The target is an acyl-CoA thioester hydrolase from Alphaproteobacteria.

Target sequence: MRFPVPLNAVVAHRWHCDHFGHLNARHYAAAFDDAIFIFWSQAGVEVPPPGQPGVIPVTAQLKIEYRSEVTAGEVLAISGQPARIGGKSVTLALTMQEAATGRTVATCEVVEVFFDALARQSVPVPDPVRVALQGAG

Starting minibinder sequence: SKEEKKERIEQRKERIEYLKEIIRRLKKAIKKREKKKNKSEEFAEILANMKALLEFVEEMLQENEKKLKASQ

Structure prediction before any mutation:
């Protein structure tokens, strides 16, 4: 994979913004959450069907920093990269930017832990995922 | 169930329409930026990034349209 990767795009709808140009916190969180799912899909992670074996990433920690106002009606782009690859976890660094200006409006640090879906215990990051994350920059 | 399948199809249709709206807004922003006389390196980078984002969203749209067709 090449980093940073594009992960999501959302519209800064006027009705989601206050008078000072800030989205309600839930909209930032939802956009970053969708981006995390897309990140793992791009890294080749598939969620197993119910009752089937598999290894899934689970969000253990999510930290959002609100950096500037958004311009209502503009497209916000989310991109990301791994910030740290541990034994059982990956820390992602996600950035939300106003597409037309390049201005960073928010950032998100995410700790994702890999679990065995049936045993519900943490497990090492799968080798194919680790290789995907170490791809050419 | 049939109701769950019907709901998933409607959610995908809504997502397709949302992706189309993003594409429309990106195309408009790109066109507006291309008309500006400012040709700085920063301008070129912003424009290139918007075009890359447009390609990404167009791919997402195509994938969702394919999945909708397969589900009907």
């Amino acid at each position: 994979m090449r980093f940073p990767v594009p992960l999501n795009a959302v519209v800064a709808h006027r009705w989601h913004c206050d008078h000072f140009g800030h989205l309600n916190a839930r909209h930032y969180a939802a956009a970053f959450d969708d981006a995390i799912f897309i990140f793992w899909s791009q890294a080749g992670v598939e969620v197993p069907p119910p009752g089937q074996p598999g290894v899934i990433p689970v969000t253990a920690q999510l930290k959002i920093e609100y950096r500037s106002e958004v311009t209502a009606g503009e497209v916000l782009a989310i991109s990301g990269q791994p910030a740290r690859i541990g034994g059982k976890s990956v820390t992602l660094a996600l950035t939300m930017q106003e597409a037309a200006t390049g201005r960073t409006v928010a950032t998100c640090e995410v700790v994702e832990v890999f679990f065995d879906a049936l045993a519900r215990q943490s497990v090492p990051v799968p080798d194919p995922v680790r290789v995907a994350l170490q791809g050419a920059g | 169930s049939k109701e769950e399948k019907k709901e998933r199809i409607e959610q995908r249709k809504e997502r397709i329409e949302y992706l189309k709206e993003i594409i429309r807004r990106l195309k408009k922003a790109i066109k507006k930026r291309e008309k500006k006389k400012n040709k700085s390196e920063e301008f070129a980078e912003i424009l290139a990034n918007m075009k890359a984002l447009l390609e990404f969203v167009e791919e997402m749209l195509q994938e969702n349209e394919k999945k909708l067709k397969a589900s009907q």

All structures and changes in binding described here are computed predictions rather than measurements.

## Step 1: K6Q/Y18N/I22V

In the binder's first helix, K6 has no steady contact, Y18 lies against target V10 and V11 and hydrogen-bonds to the latter's backbone, and I22 touches target A9 and V75. The mutations are predicted to strengthen binding, and this variant becomes the reference, the design on which further mutations are made.

N18 hydrogen-bonds to target H13 and the backbone of target A9 and V11, V22 covers target A9 through V11, and Q6 stays unengaged. A compact amide plausibly suits this strand's accessible backbone, although no mutation is tested alone.

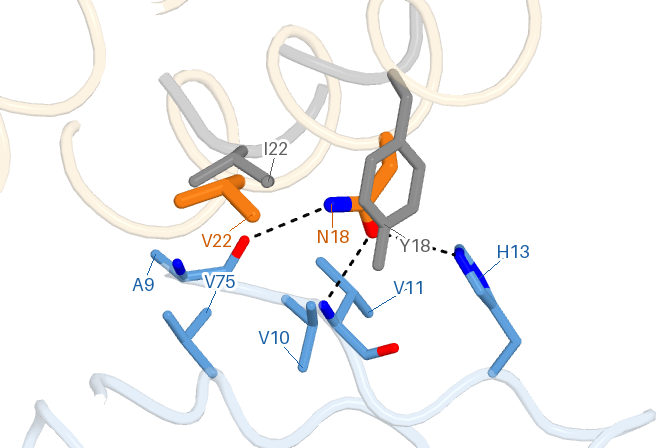
Y18N and I22V beside target A9, V10, V11 and H13, with old side chains gray, new ones orange and target residues blue. The close-ups each come from a single predicted structure, whose polar contacts are dashed; some don't hold up in repeat predictions, and the text doesn't count them.

## Step 2: R15Y/I46N/M50N

Binder R15 grazes target D34; in the second helix, I46 rests on target T101 and M50 on target A99 and A100. Predicted binding is essentially unchanged, so the reference stays.

Y15 hydrogen-bonds to target N8, and N46 and N50 to the backbone of target A100 and A99, respectively. These bonds may merely offset the lost nonpolar packing.

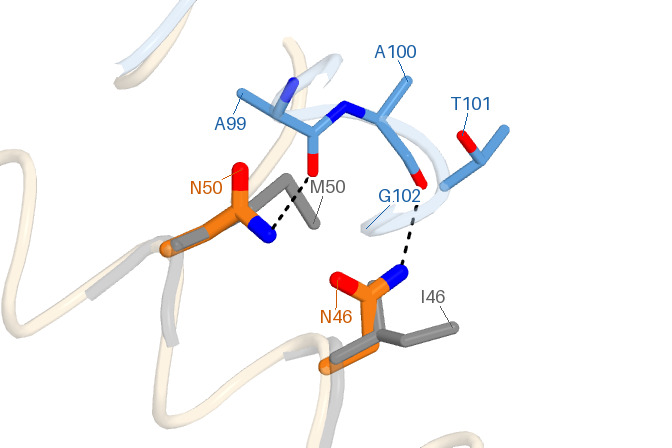
I46N and M50N near target A99, A100 and T101.

## Step 3: E21D/R33Y/V57I

Binder E21 touches target V11, R33 hydrogen-bonds to the backbone of target A100, and V57 brushes target A9. Computed binding goes down sharply.

D21 and Y33 preserve the old contacts and I57 settles against target A9, but N18 loses target A9 and V10, and I46 loses target T101. The cost may therefore be indirect, through disturbed neighbors.

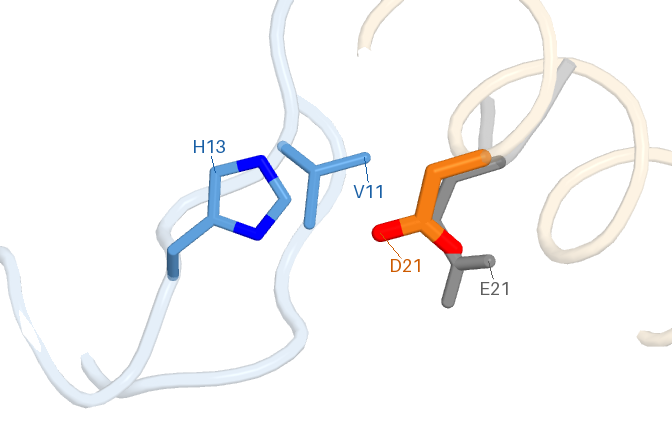
E21D beside target V11 and H13.

## Step 4: M50Y/L53S/M60E

Binder M50 contacts target A99 and A100, L53 sits on target A77, and M60 skims target L7, N8 and I38. Predicted binding is much weaker.

The variant cannot be placed reliably, so its contacts are unknown. Serine may be too small and polar to cover target A77, though either accompanying mutation could contribute.

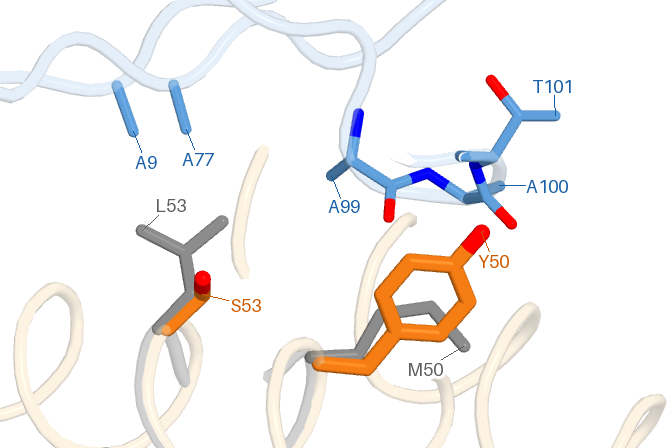
L53S and M50Y, superimposed on the reference pose, near target A77, A99 and A100.

## Step 5: V22I/L26M/I46F

Binder V22 covers target A9 through V11, L26 meets target V75, and I46 meets target T101. The combination is predicted to destabilize the complex severely.

No dependable arrangement emerges. Since all three replacements remain hydrophobic, size or shape seems the likelier difficulty.

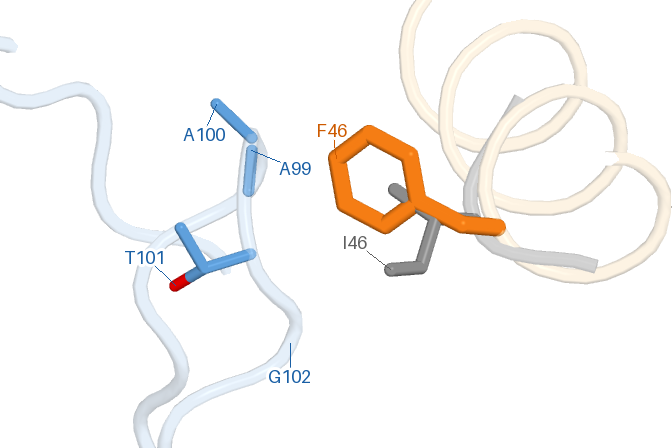
I46F, overlaid on the reference pose, beside target A99 through G102.

## Step 6: R15Y/A29I/I46N

Binder R15 lightly touches target D34, A29 has no steady partner, and I46 rests on target T101. Predicted binding is improved, and all three mutations enter the reference.

Y15 both lies against and hydrogen-bonds to target N8, while I29 grazes target A100 and N46 grazes target A100 and T101. Step 2 shares R15Y/I46N without a gain, so the difference presumably comes from adding I29, retaining M50, or both.

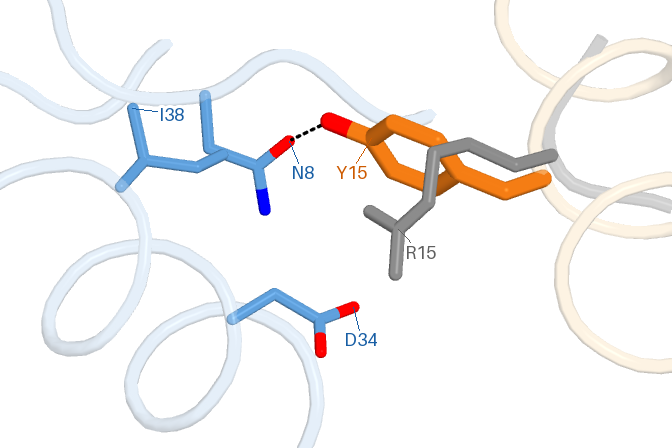
R15Y with target N8, D34 and I38.

## Step 7: Y15M/R25G/N46Q

Binder Y15 engages target N8, and N46 brushes target A100 and T101. R25 lies across target V11, G73 and V75, hydrogen-bonding to the glycine's backbone. Computed binding drops steeply.

The modelled placement is too uncertain to interpret. Glycine removes the arginine side chain and generally destabilizes helices, while methionine lacks tyrosine's hydroxyl; either could matter.

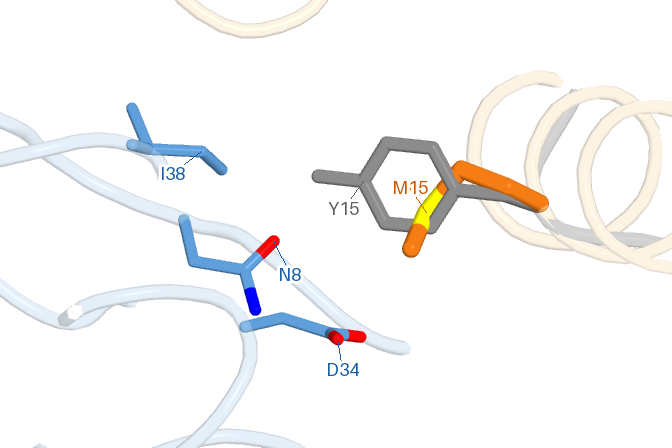
Y15M, laid onto the reference pose, near target N8, D34 and I38.

## Step 8: E21M/R33F/F56Y

Binder E21 touches target V11, R33 contacts target A100 and bonds to its backbone, and F56 covers target P6 and L7. Predicted binding is reduced.

M21 moves to target H13, F33 keeps only the packing, and Y56 meets target V5 and P6. Binder E45 and N49 reach the target's N-terminus, but N18 loses its bond to target V11. The new contacts apparently fail to repay the lost backbone bonds.

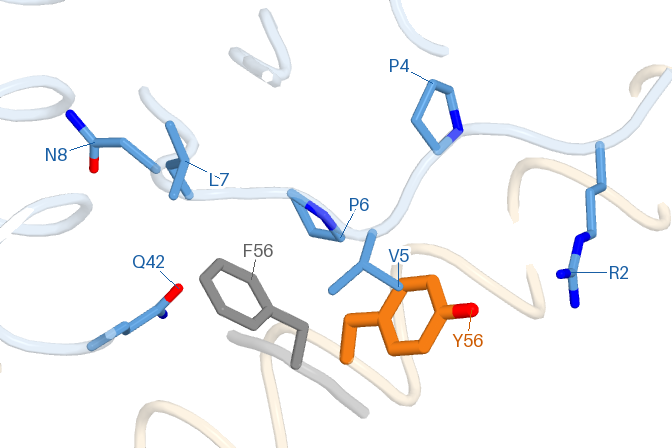
F56Y beside target V5, P6 and L7.

## Step 9: E21V/L53E/F56Y

In the reference, E21 meets target V11, L53 target A77, and F56 target P6 and L7. These mutations are predicted to weaken binding greatly.

No trustworthy complex is obtained. One possible cause is the cost of burying a glutamate against the methyl group of target A77.

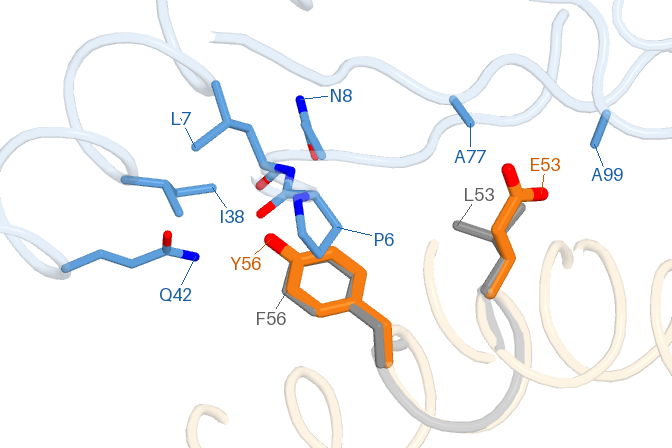
L53E and F56Y, superimposed on the reference pose, with target P6, L7 and A77.

## Step 10: R25Q/L26K/M50F

Binder R25 spans target V11, G73 and V75, L26 also touches target V75, and M50 contacts target A99. Predicted binding is far weaker.

The new contacts cannot be established. Glutamine may lack arginine's reach, and lysine would bring charge to a nonpolar patch.

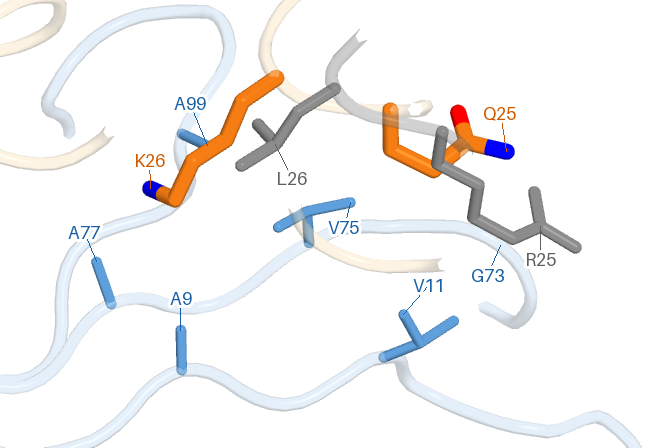
R25Q and L26K near target V11, G73 and V75.

## Step 11: Y15A/E21T/R33W

Binder Y15, E21 and R33 contact target N8, V11 and A100, respectively. With the three replaced, computed binding goes down markedly.

A15 has no steady contact, T21 retains target V11, and W33 touches target A100 without a hydrogen bond. N46 gains target T101, but N18 loses both backbone bonds and its contact with target V10. The loss of several hydrogen bonds together probably loosens the first helix.

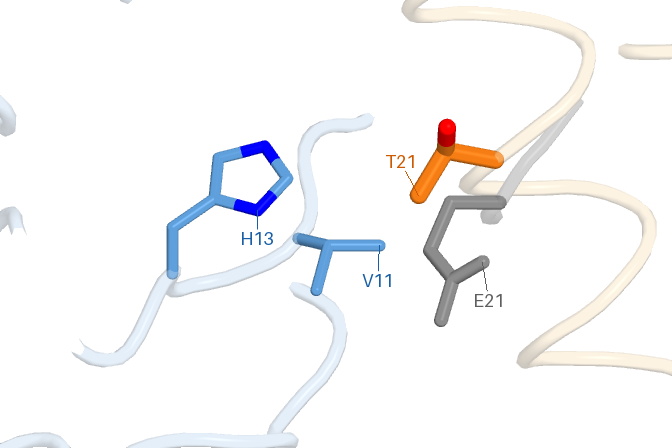
E21T with target V11 and H13.

## Step 12: Y15R/V22I/M50F

Binder Y15 bonds to target N8, V22 covers target A9 through V11, and M50 touches target A99. The result is a large reduction in predicted binding.

No reliable structure is available to explain it. R15 and I22 both occur in the starting design, which has a defined interface, so F50 or the altered context may be responsible.

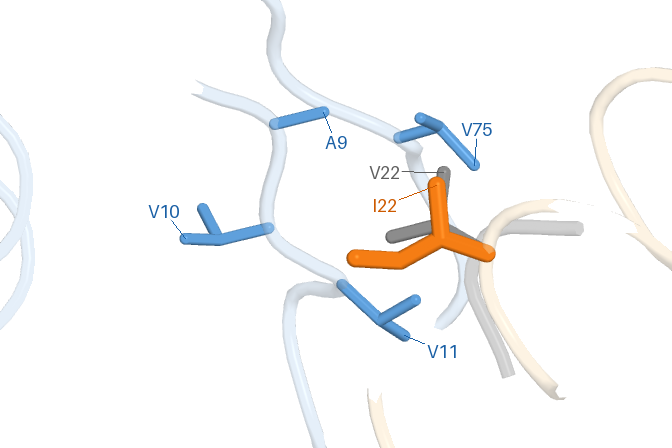
V22I among target A9, V10, V11 and V75.

## Step 13: Y15E/N46R/F56Y

Binder Y15 engages target N8, N46 skims target A100 and T101, and F56 lies on target P6 and L7. Predicted binding is greatly reduced.

R46 packs against the same loop, and Y56 adds hydrogen bonds to target Q42 and the backbone of target P6 and L7. However, E15 disengages and R25 loses its bond to target G73, losses that may outweigh those gains.

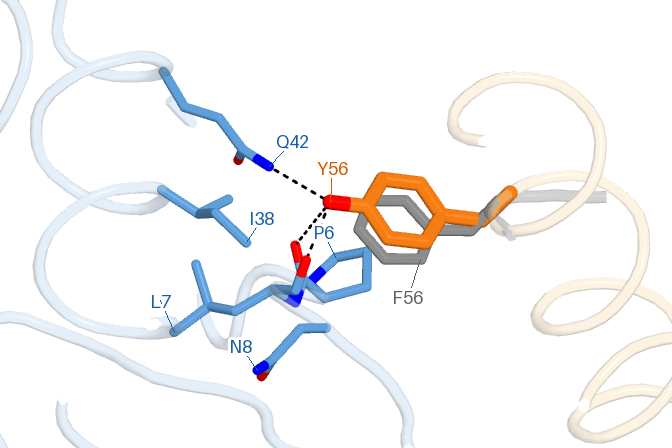
F56Y with target P6, L7 and Q42.

## Step 14: L19V/R33S/L53E

Binder L19 grazes target A9, R33 bonds to target A100, and L53 covers target A77. This set is predicted to destabilize the complex strongly.

As in step 9, a variant carrying L53E has no well-defined placement. That fits a preference for nonpolar character there, although serine may also fall short of target A100.

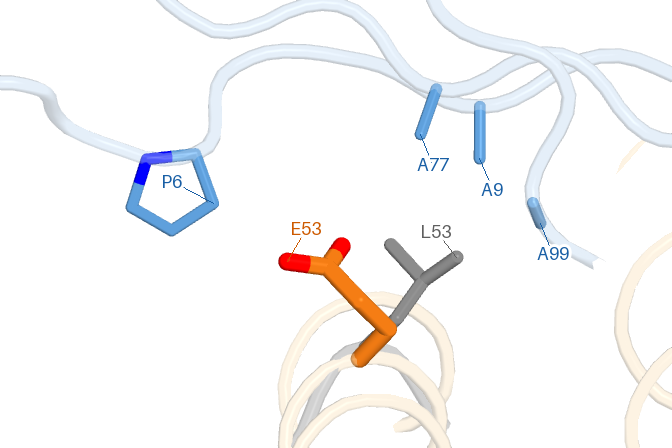
L53E, overlaid on the reference pose, near target A9, A77 and A99.

## Step 15: R25Q/M50L/L53V

Binder R25 bridges target V11, G73 and V75, while M50 and L53 meet target A99 and A77, respectively. Computed binding falls substantially.

The bound geometry is unresolved. All three replacements have less reach, which could leave gaps opposite these small target residues.

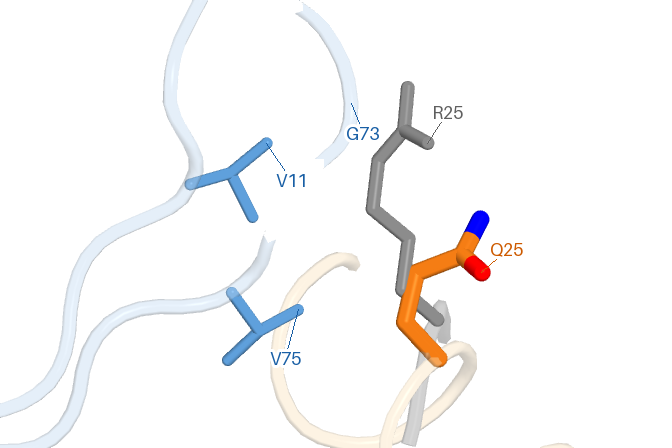
R25Q beside target V11, G73 and V75.

## Step 16: N46F/M50Y/F56Y

Binder N46 brushes target A100 and T101, M50 touches target A99, and F56 covers target P6 and L7. Predicted binding is much weaker.

F46 and Y50 lie against the target's A99 to T101 loop, and Y56 meets target M1, V5 and P6. The binder shifts, gaining contacts elsewhere but breaking the bonds from Y15 to target N8 and from N18 to target V11. Aromatic bulk may lever it out of position.

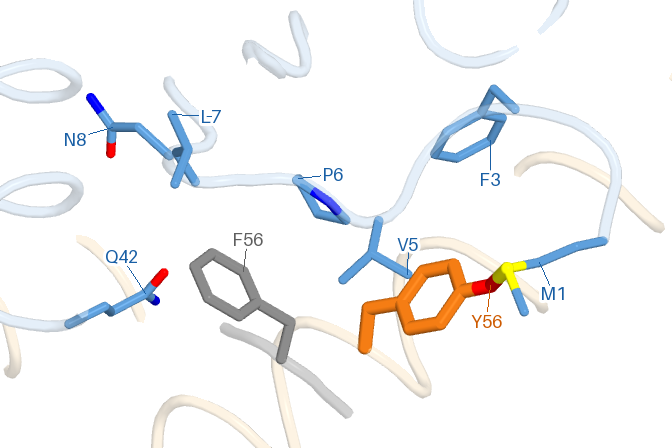
F56Y near target M1, V5, P6 and L7.

## Step 17: E21T/R25I/L26A

Binder E21, R25 and L26 together cover target V11, G73 and V75. Their mutation is predicted to weaken binding severely.

No contacts can be assigned with confidence. Plausibly, isoleucine's inability to replace the bond to target G73 is compounded by alanine leaving target V75 exposed.

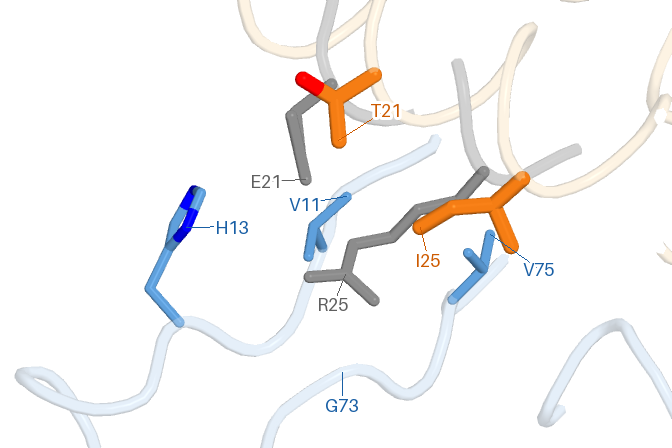
R25I and E21T with target V11, H13, G73 and V75.

## The final design and the target's preferences

The best design is the reference from step 6, which carries K6Q/R15Y/Y18N/I22V/A29I/I46N. Its interface is confidently modelled, and its predicted binding is stronger than that of the starting design.

Final sequence: SKEEKQERIEQRKEYIENLKEVIRRLKKIIKKREKKKNKSEEFAENLANMKALLEFVEEMLQENEKKLKASQ

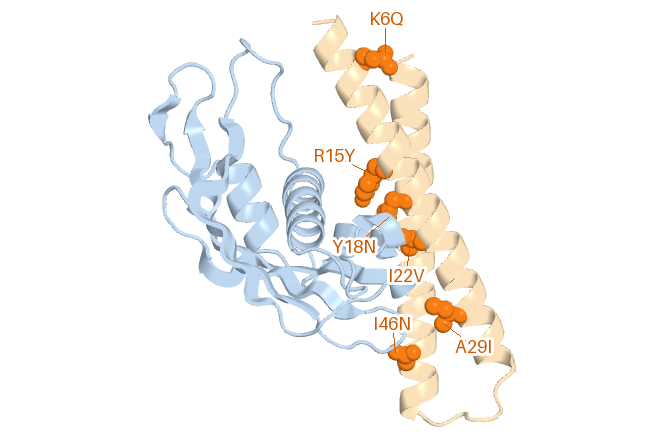
The final complex, with the target pale blue, the binder pale orange and side chains that differ from the start as orange spheres.

The predictions favor a binder that hydrogen-bonds to the target's accessible backbone while covering its small nonpolar side chains. On the first helix, this means an aromatic hydrogen-bonding residue, Y15, at target N8; a short amide, N18, at the backbone of target A9 and V11; and long donors, R25 and R33, at target G73 and A100. Compact V22 and aliphatic L26 cover target A9 through V11 and V75, with E21 flanking target V11. On the second helix, hydrophobic M50, L53 and F56 meet target A99, A77 and the P6–L7 segment, respectively.

The predictions disfavor combinations that replace binder R25, make position 53 smaller or polar, or put aromatics at 33, 46 or 50 or tyrosine at 56. Because mutations always come in groups, these positional preferences remain inferences. Added contacts repeatedly fail to improve computed binding when the first helix loses hydrogen bonds to the target.